The target is a toxin from Bdellovibrionota, possibly a single domain of it, and the starting design is a 118-residue nanobody. All structures and outcomes here are model predictions, so experiments might show something different.

Target: MFEWDNKKNEEIKKRHGISFEELEVCIKIDSVIIETPNENRNQNAFLTFLNDYPIIVPFEIRGDNYRLITAWPDRRYKDE

Starting design: QVQLVESGGGLVQPGGSLRLSCAASGFTFILAQMNWYRQVPGQGLEWVTSISISGITGYADSVKGRFTVSRDNPKSTVSLQMNSLKPEDTGVYYCMALDLTGTVTMHWGQGTQVTVSS

Numbering runs sequentially along each chain, without an antibody scheme. The binder's Q33 in CDR1 hydrogen-bonds to target S31 and the backbone of target I33, while CDR2 lies along target D30, V32 and I33. Framework residue W47 covers the target's I33–E35 stretch, and CDR3 reaches target F2, K28, F46, D64 and Y66. Each trial changes the best binder so far, called the parent, and is compared with it.

## Trial 1: position 52

What does S52->P do in CDR2? The modelled interaction gets weaker. S52 rests against target V32, and with proline the binder has no reliable placement. Proline's ring and missing backbone NH may distort the loop.

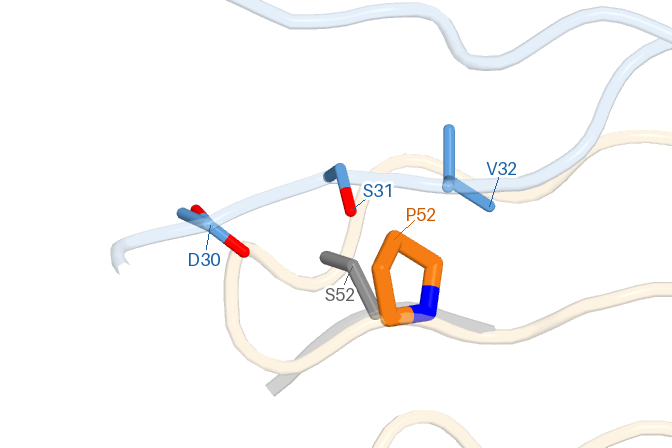
S52->P laid onto the parent's pose near target D30, S31 and V32, with the old side chain gray, the new one orange and target residues blue. These views use one predicted model apiece and draw its polar contacts as dashes; some don't hold up in repeat predictions, and the text doesn't count them.

## Trial 2: position 50

Does S50->L help? It is computed to be unfavorable. This CDR2 serine sits against target I33. Leucine could suit that hydrophobic neighbor, but the pose becomes uncertain, which suggests too little room.

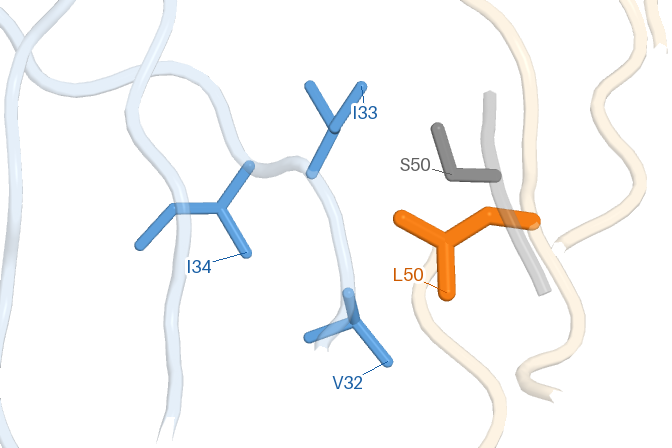
S50->L beside target V32, I33 and I34.

## Trial 3: positions 33, 54 and 104

How does Q33->M/S54->K/V104->A fare? It is more likely to bind, by the model, and becomes the parent.

M33 gives up glutamine's hydrogen bonds and lies against target S31, V32, I33 and F46, a largely hydrophobic patch suited to methionine. K54 turns a hydrogen bond with target D30 into a salt bridge. A104 keeps target F2 but loses K28. Binder I53 and I56 also lose their packing with target D30 and F49, respectively. No single change can take the credit.

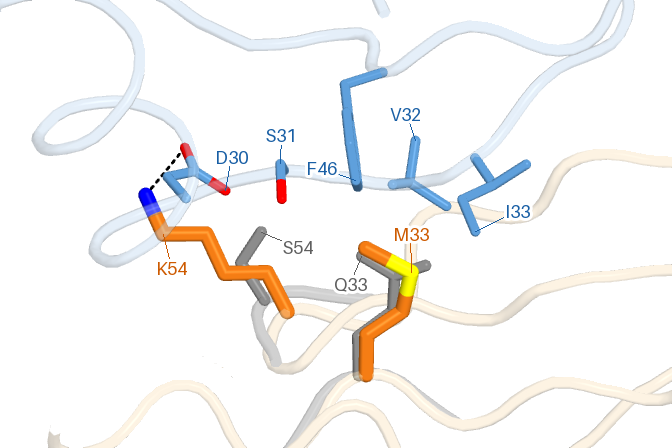
Q33->M/S54->K with target D30, S31, V32, I33 and F46.

## Trial 4: positions 33 and 102

What about M33->L/G102->P? The modelled interaction gets much weaker, and no dependable pose emerges. Branched leucine may fit methionine's patch poorly, while proline restricts CDR3 where G102's backbone hydrogen-bonds to target K28. Either could be responsible.

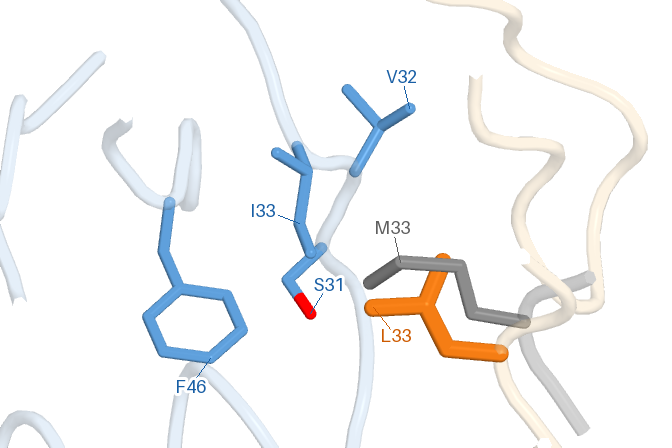
M33->L with target S31, V32, I33 and F46.

## Trial 5: positions 33 and 104

How does the binder respond to M33->A/A104->T? The pair is computed to be strongly unfavorable, leaving its placement unclear. Alanine removes most of the side chain that reaches target F46, and threonine puts a polar group beside target F2. Their effects cannot be separated here.

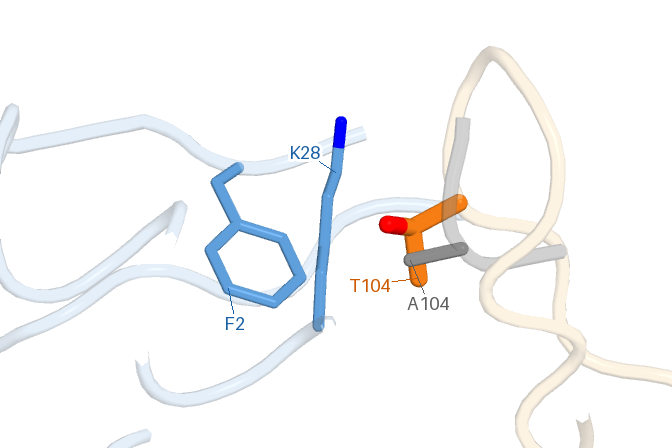
A104->T near target F2 and K28.

## Trial 6: positions 50 and 58

Is S50->W/G58->A an improvement? By the model, it is far less likely to bind. In the parent, S50 meets target I33 and G58 grazes target V32 and I33. Enlarging both may crowd this strand, though the variant's pose is too uncertain to tell.

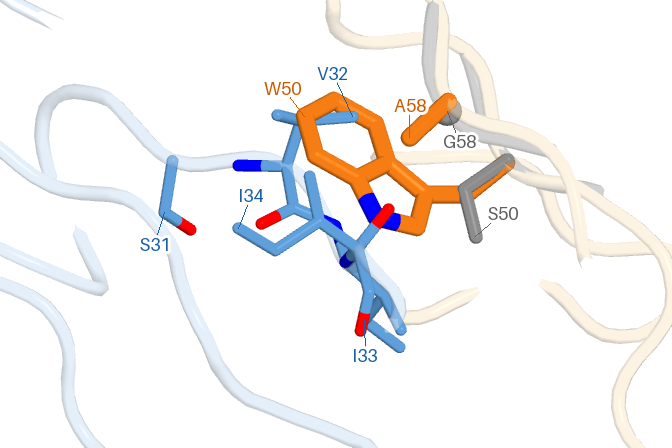
S50->W/G58->A laid onto the parent's pose near target V32, I33 and I34.

## Trial 7: positions 52 and 106

What follows from S52->L/M106->F? The modelled interaction weakens sharply, with no settled pose. Leucine adds bulk against target V32, and a rigid ring replaces the flexible methionine touching target I61, D64 and Y66. Crowding is plausible at either site.

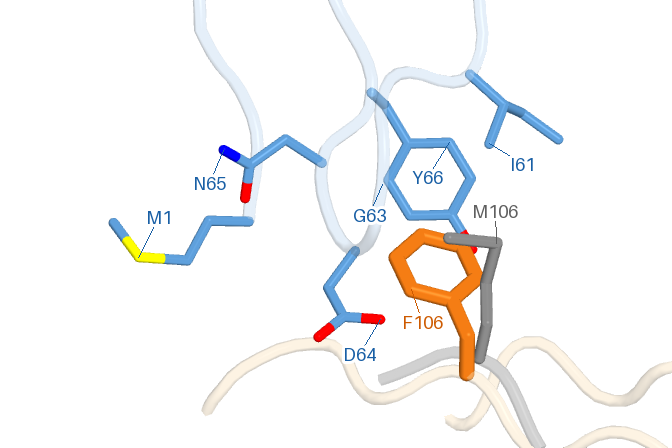
M106->F laid onto the parent's pose near target I61, D64 and Y66.

## Trial 8: position 33

What does M33->S do alone? It is computed to be highly unfavorable, and the model cannot place the binder reliably. Serine is probably too short to cover the patch around target V32, I33 and F46. Since polar glutamine supports a pose, lost reach is a likelier explanation than polarity alone.

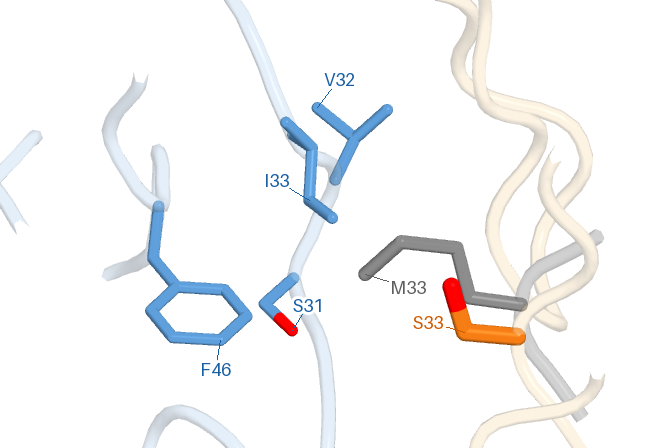
M33->S with target S31, V32, I33 and F46.

## Trial 9: positions 50, 58 and 105

Does S50->V/G58->L/T105->W suit the target? The model makes it much less likely to bind, and its pose is unresolved. Two changes add bulk facing target V32 and I33, again suggesting crowding. T105 has no consistent target contact, so tryptophan's part is unknown.

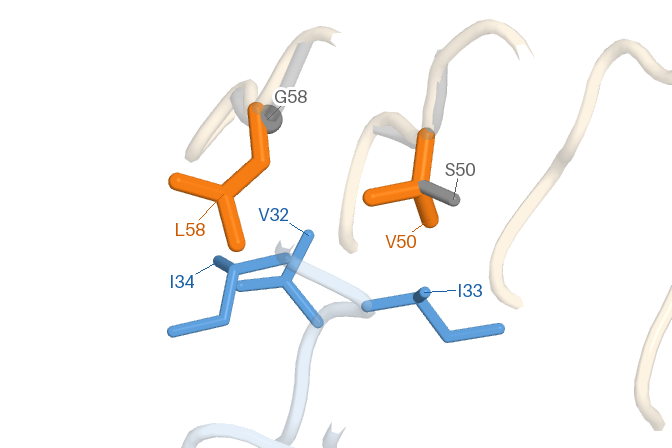
S50->V/G58->L laid onto the parent's pose near target V32, I33 and I34.

## Trial 10: positions 59, 102 and 105

Where does Y59->P/G102->H/T105->I lead? The modelled interaction gets far weaker, with no trustworthy placement. Y59 only brushes target E35 and T105 has no lasting partner, so their contacts explain little. Proline may disturb the end of CDR2, or histidine may disfavor the shape that lets G102 reach target K28.

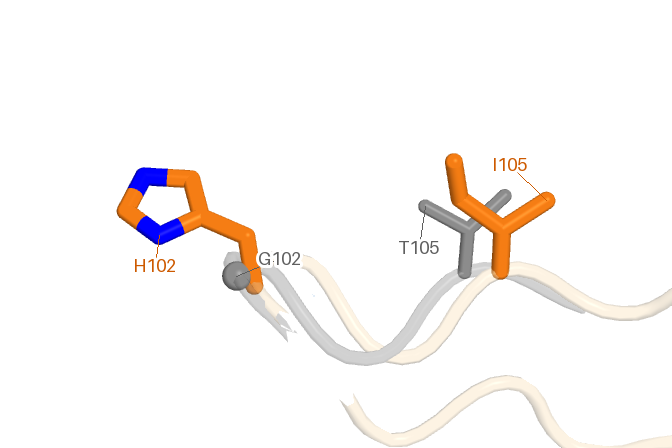
G102->H/T105->I, with no target residue close enough to draw.

## Trial 11: positions 50 and 102

What happens with S50->K/G102->H? The combination is computed to be very unfavorable, and the binding arrangement is uncertain. Lysine brings length and charge to hydrophobic target I33, while histidine again replaces the flexible glycine by target K28. Both could contribute.

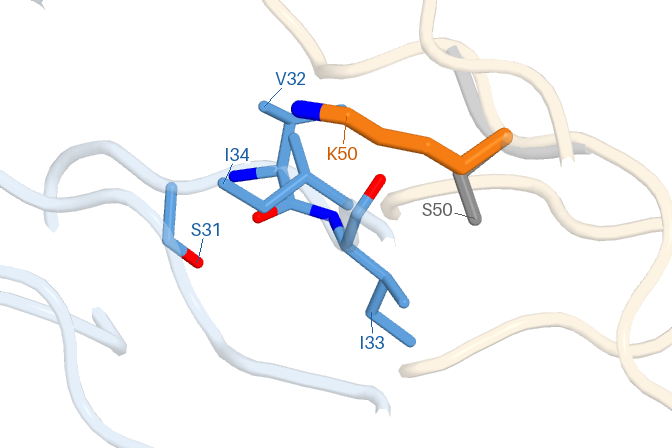
S50->K laid onto the parent's pose near target S31, V32, I33 and I34.

## Trial 12: positions 50, 98 and 102

How does S50->L/L98->F/G102->K compare? It is far less likely to bind, by the model, and finds no clear pose. S50->L is already unfavorable alone in the starting design. Phenylalanine may also overfill L98's place against target F46 and Y66, and lysine could repel target K28.

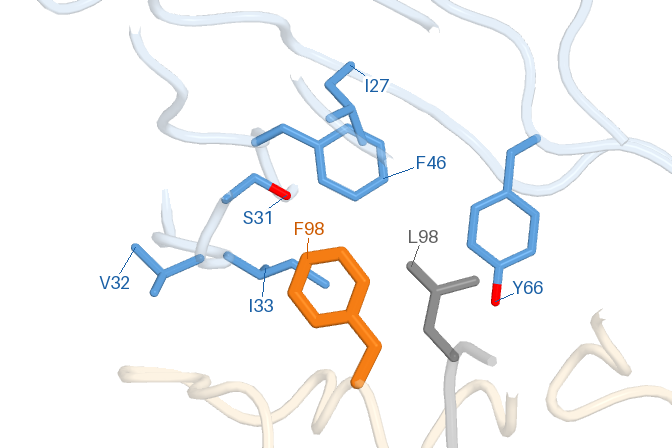
L98->F near target I33, F46 and Y66.

## Trial 13: position 106

What is the effect of M106->S in CDR3? The modelled interaction gets stronger, and this change is carried forward.

Serine trades methionine's packing against target I61, D64 and Y66 for a hydrogen bond to that tyrosine. Binder A104 also gains a backbone-to-backbone hydrogen bond with target M1. The smaller side chain may let CDR3 settle closer to the target's first strand.

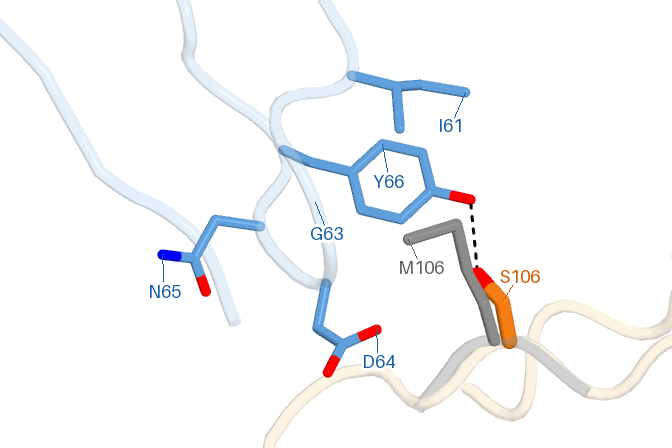
M106->S with target I61, D64 and Y66.

## Trial 14: position 104

What does A104->K bring? It is computed to be strongly unfavorable. Alanine packs against target F2 and bonds through its backbone to target M1, whereas lysine only skims target D64.

The binder gains contacts from L100 to target F2 and from T105 to the backbone of target D64. However, S52 loses target V32, and G102 and S106 lose their hydrogen bonds to target K28 and Y66. The long, charged side chain seems to displace CDR3.

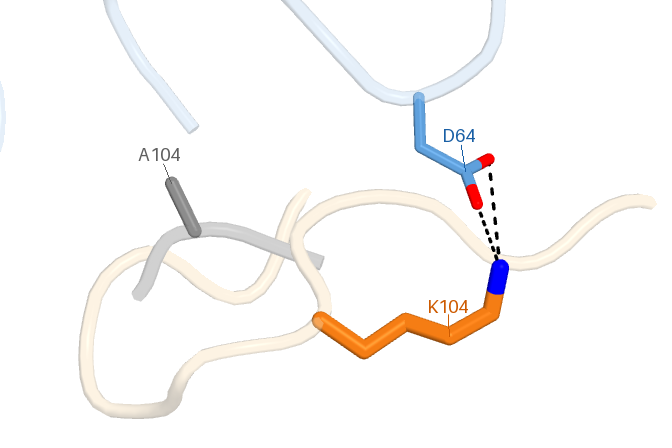
A104->K near target D64, with the parent laid onto the new pose.

## Trial 15: positions 35 and 52

Is N35->E/S52->G useful? By the model, binding becomes much less likely, and the pose is left in doubt. Binder N35 lightly touches target I33, so glutamate may bury a charge there. Glycine removes the side chain resting on target V32 and could loosen CDR2.

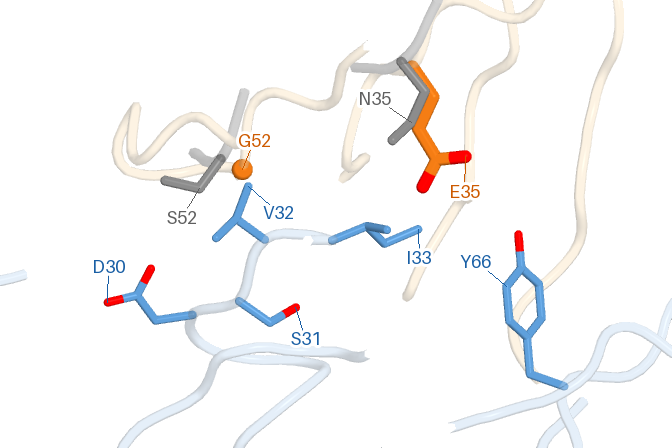
N35->E/S52->G near target D30, V32, I33 and Y66.

## Trial 16: positions 53 and 58

What comes of I53->L/G58->L? The modelled interaction is much weaker, with no convincing placement. I53 makes only glancing contact with target I29, as G58 does with target V32, I33 and I34. Every variant that enlarges position 58 fares badly, hinting at limited space, but each also carries other changes.

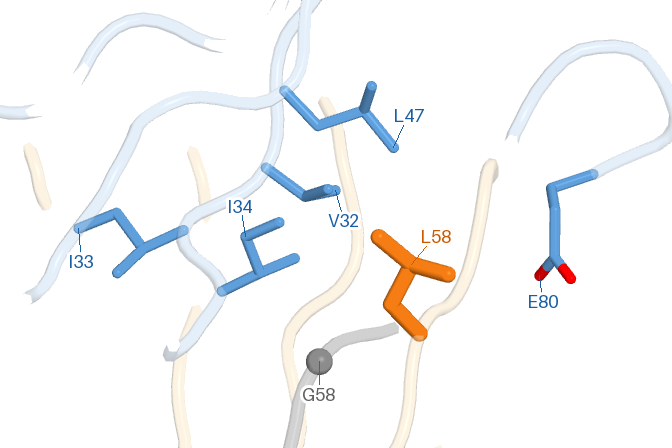
G58->L near target V32, I33 and I34.

## Trial 17: positions 53 and 56

How does I53->M/I56->R fare in CDR2? The modelled interaction gets much stronger, and both changes are kept.

M53 now packs against target I29, perhaps through its longer reach. R56 preserves isoleucine's contacts with target V32 and F49, adds a salt bridge to target D30, and hydrogen-bonds to the backbone of target E80. Arginine plausibly suits this spot because its stem can cover hydrophobic residues while its tip meets polar ones. Binder D61 also gains packing with target E35. The two changes' separate contributions are unknown.

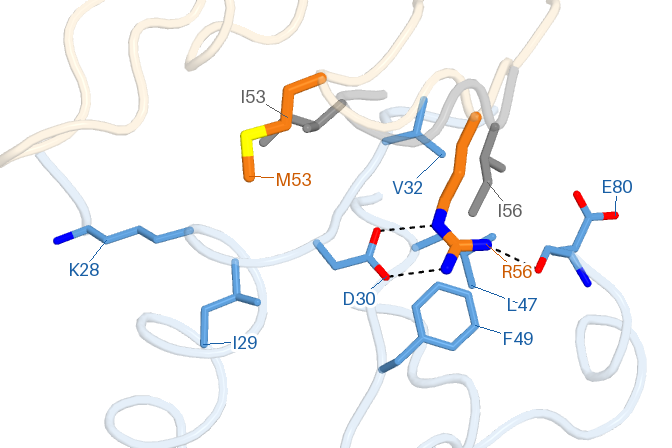
I53->M/I56->R with target I29, D30, V32, F49 and E80.

## What the predictions favor

The best design carries Q33->M/I53->M/S54->K/I56->R/V104->A/M106->S. It has a confidently modelled interface and is predicted to be far more likely to bind than the start.

Final design: QVQLVESGGGLVQPGGSLRLSCAASGFTFILAMMNWYRQVPGQGLEWVTSISMKGRTGYADSVKGRFTVSRDNPKSTVSLQMNSLKPEDTGVYYCMALDLTGTATSHWGQGTQVTVSS

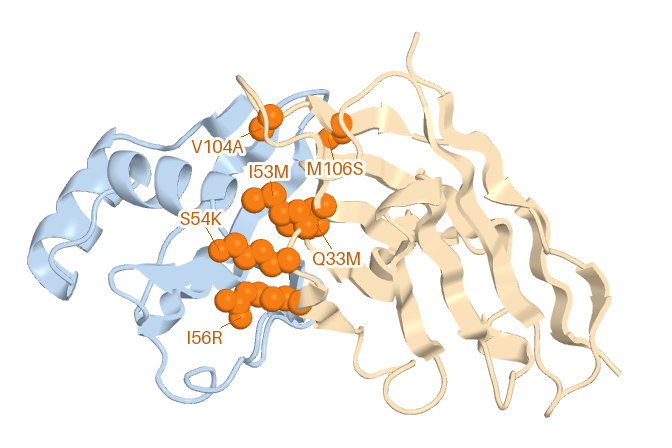
The whole final complex, with the target pale blue, the binder pale orange and side chains that differ from the start as orange spheres.

The predictions favor hydrophobic cover along the target's I29–E35 stretch and nearby aromatics. Binder M33 reaches target V32, I33 and F46, W47 covers target I33–E35, M53 meets target I29, and L98 lies against target F46 and Y66. Beside this surface, positive K54 and R56 pair with target D30. The support for M33, M53, K54 and R56 comes from combined changes.

Elsewhere, the model prefers small binder residues: S50 and S52 against the target strand, A104 by target M1 and F2, and S106 for its hydrogen bond to target Y66. Glycine looks safest at 58 and 102, though neither position is tested alone. The clearest things to avoid, by these predictions, are bulk at 50, proline at 52, a short side chain at 33 and lysine at 104.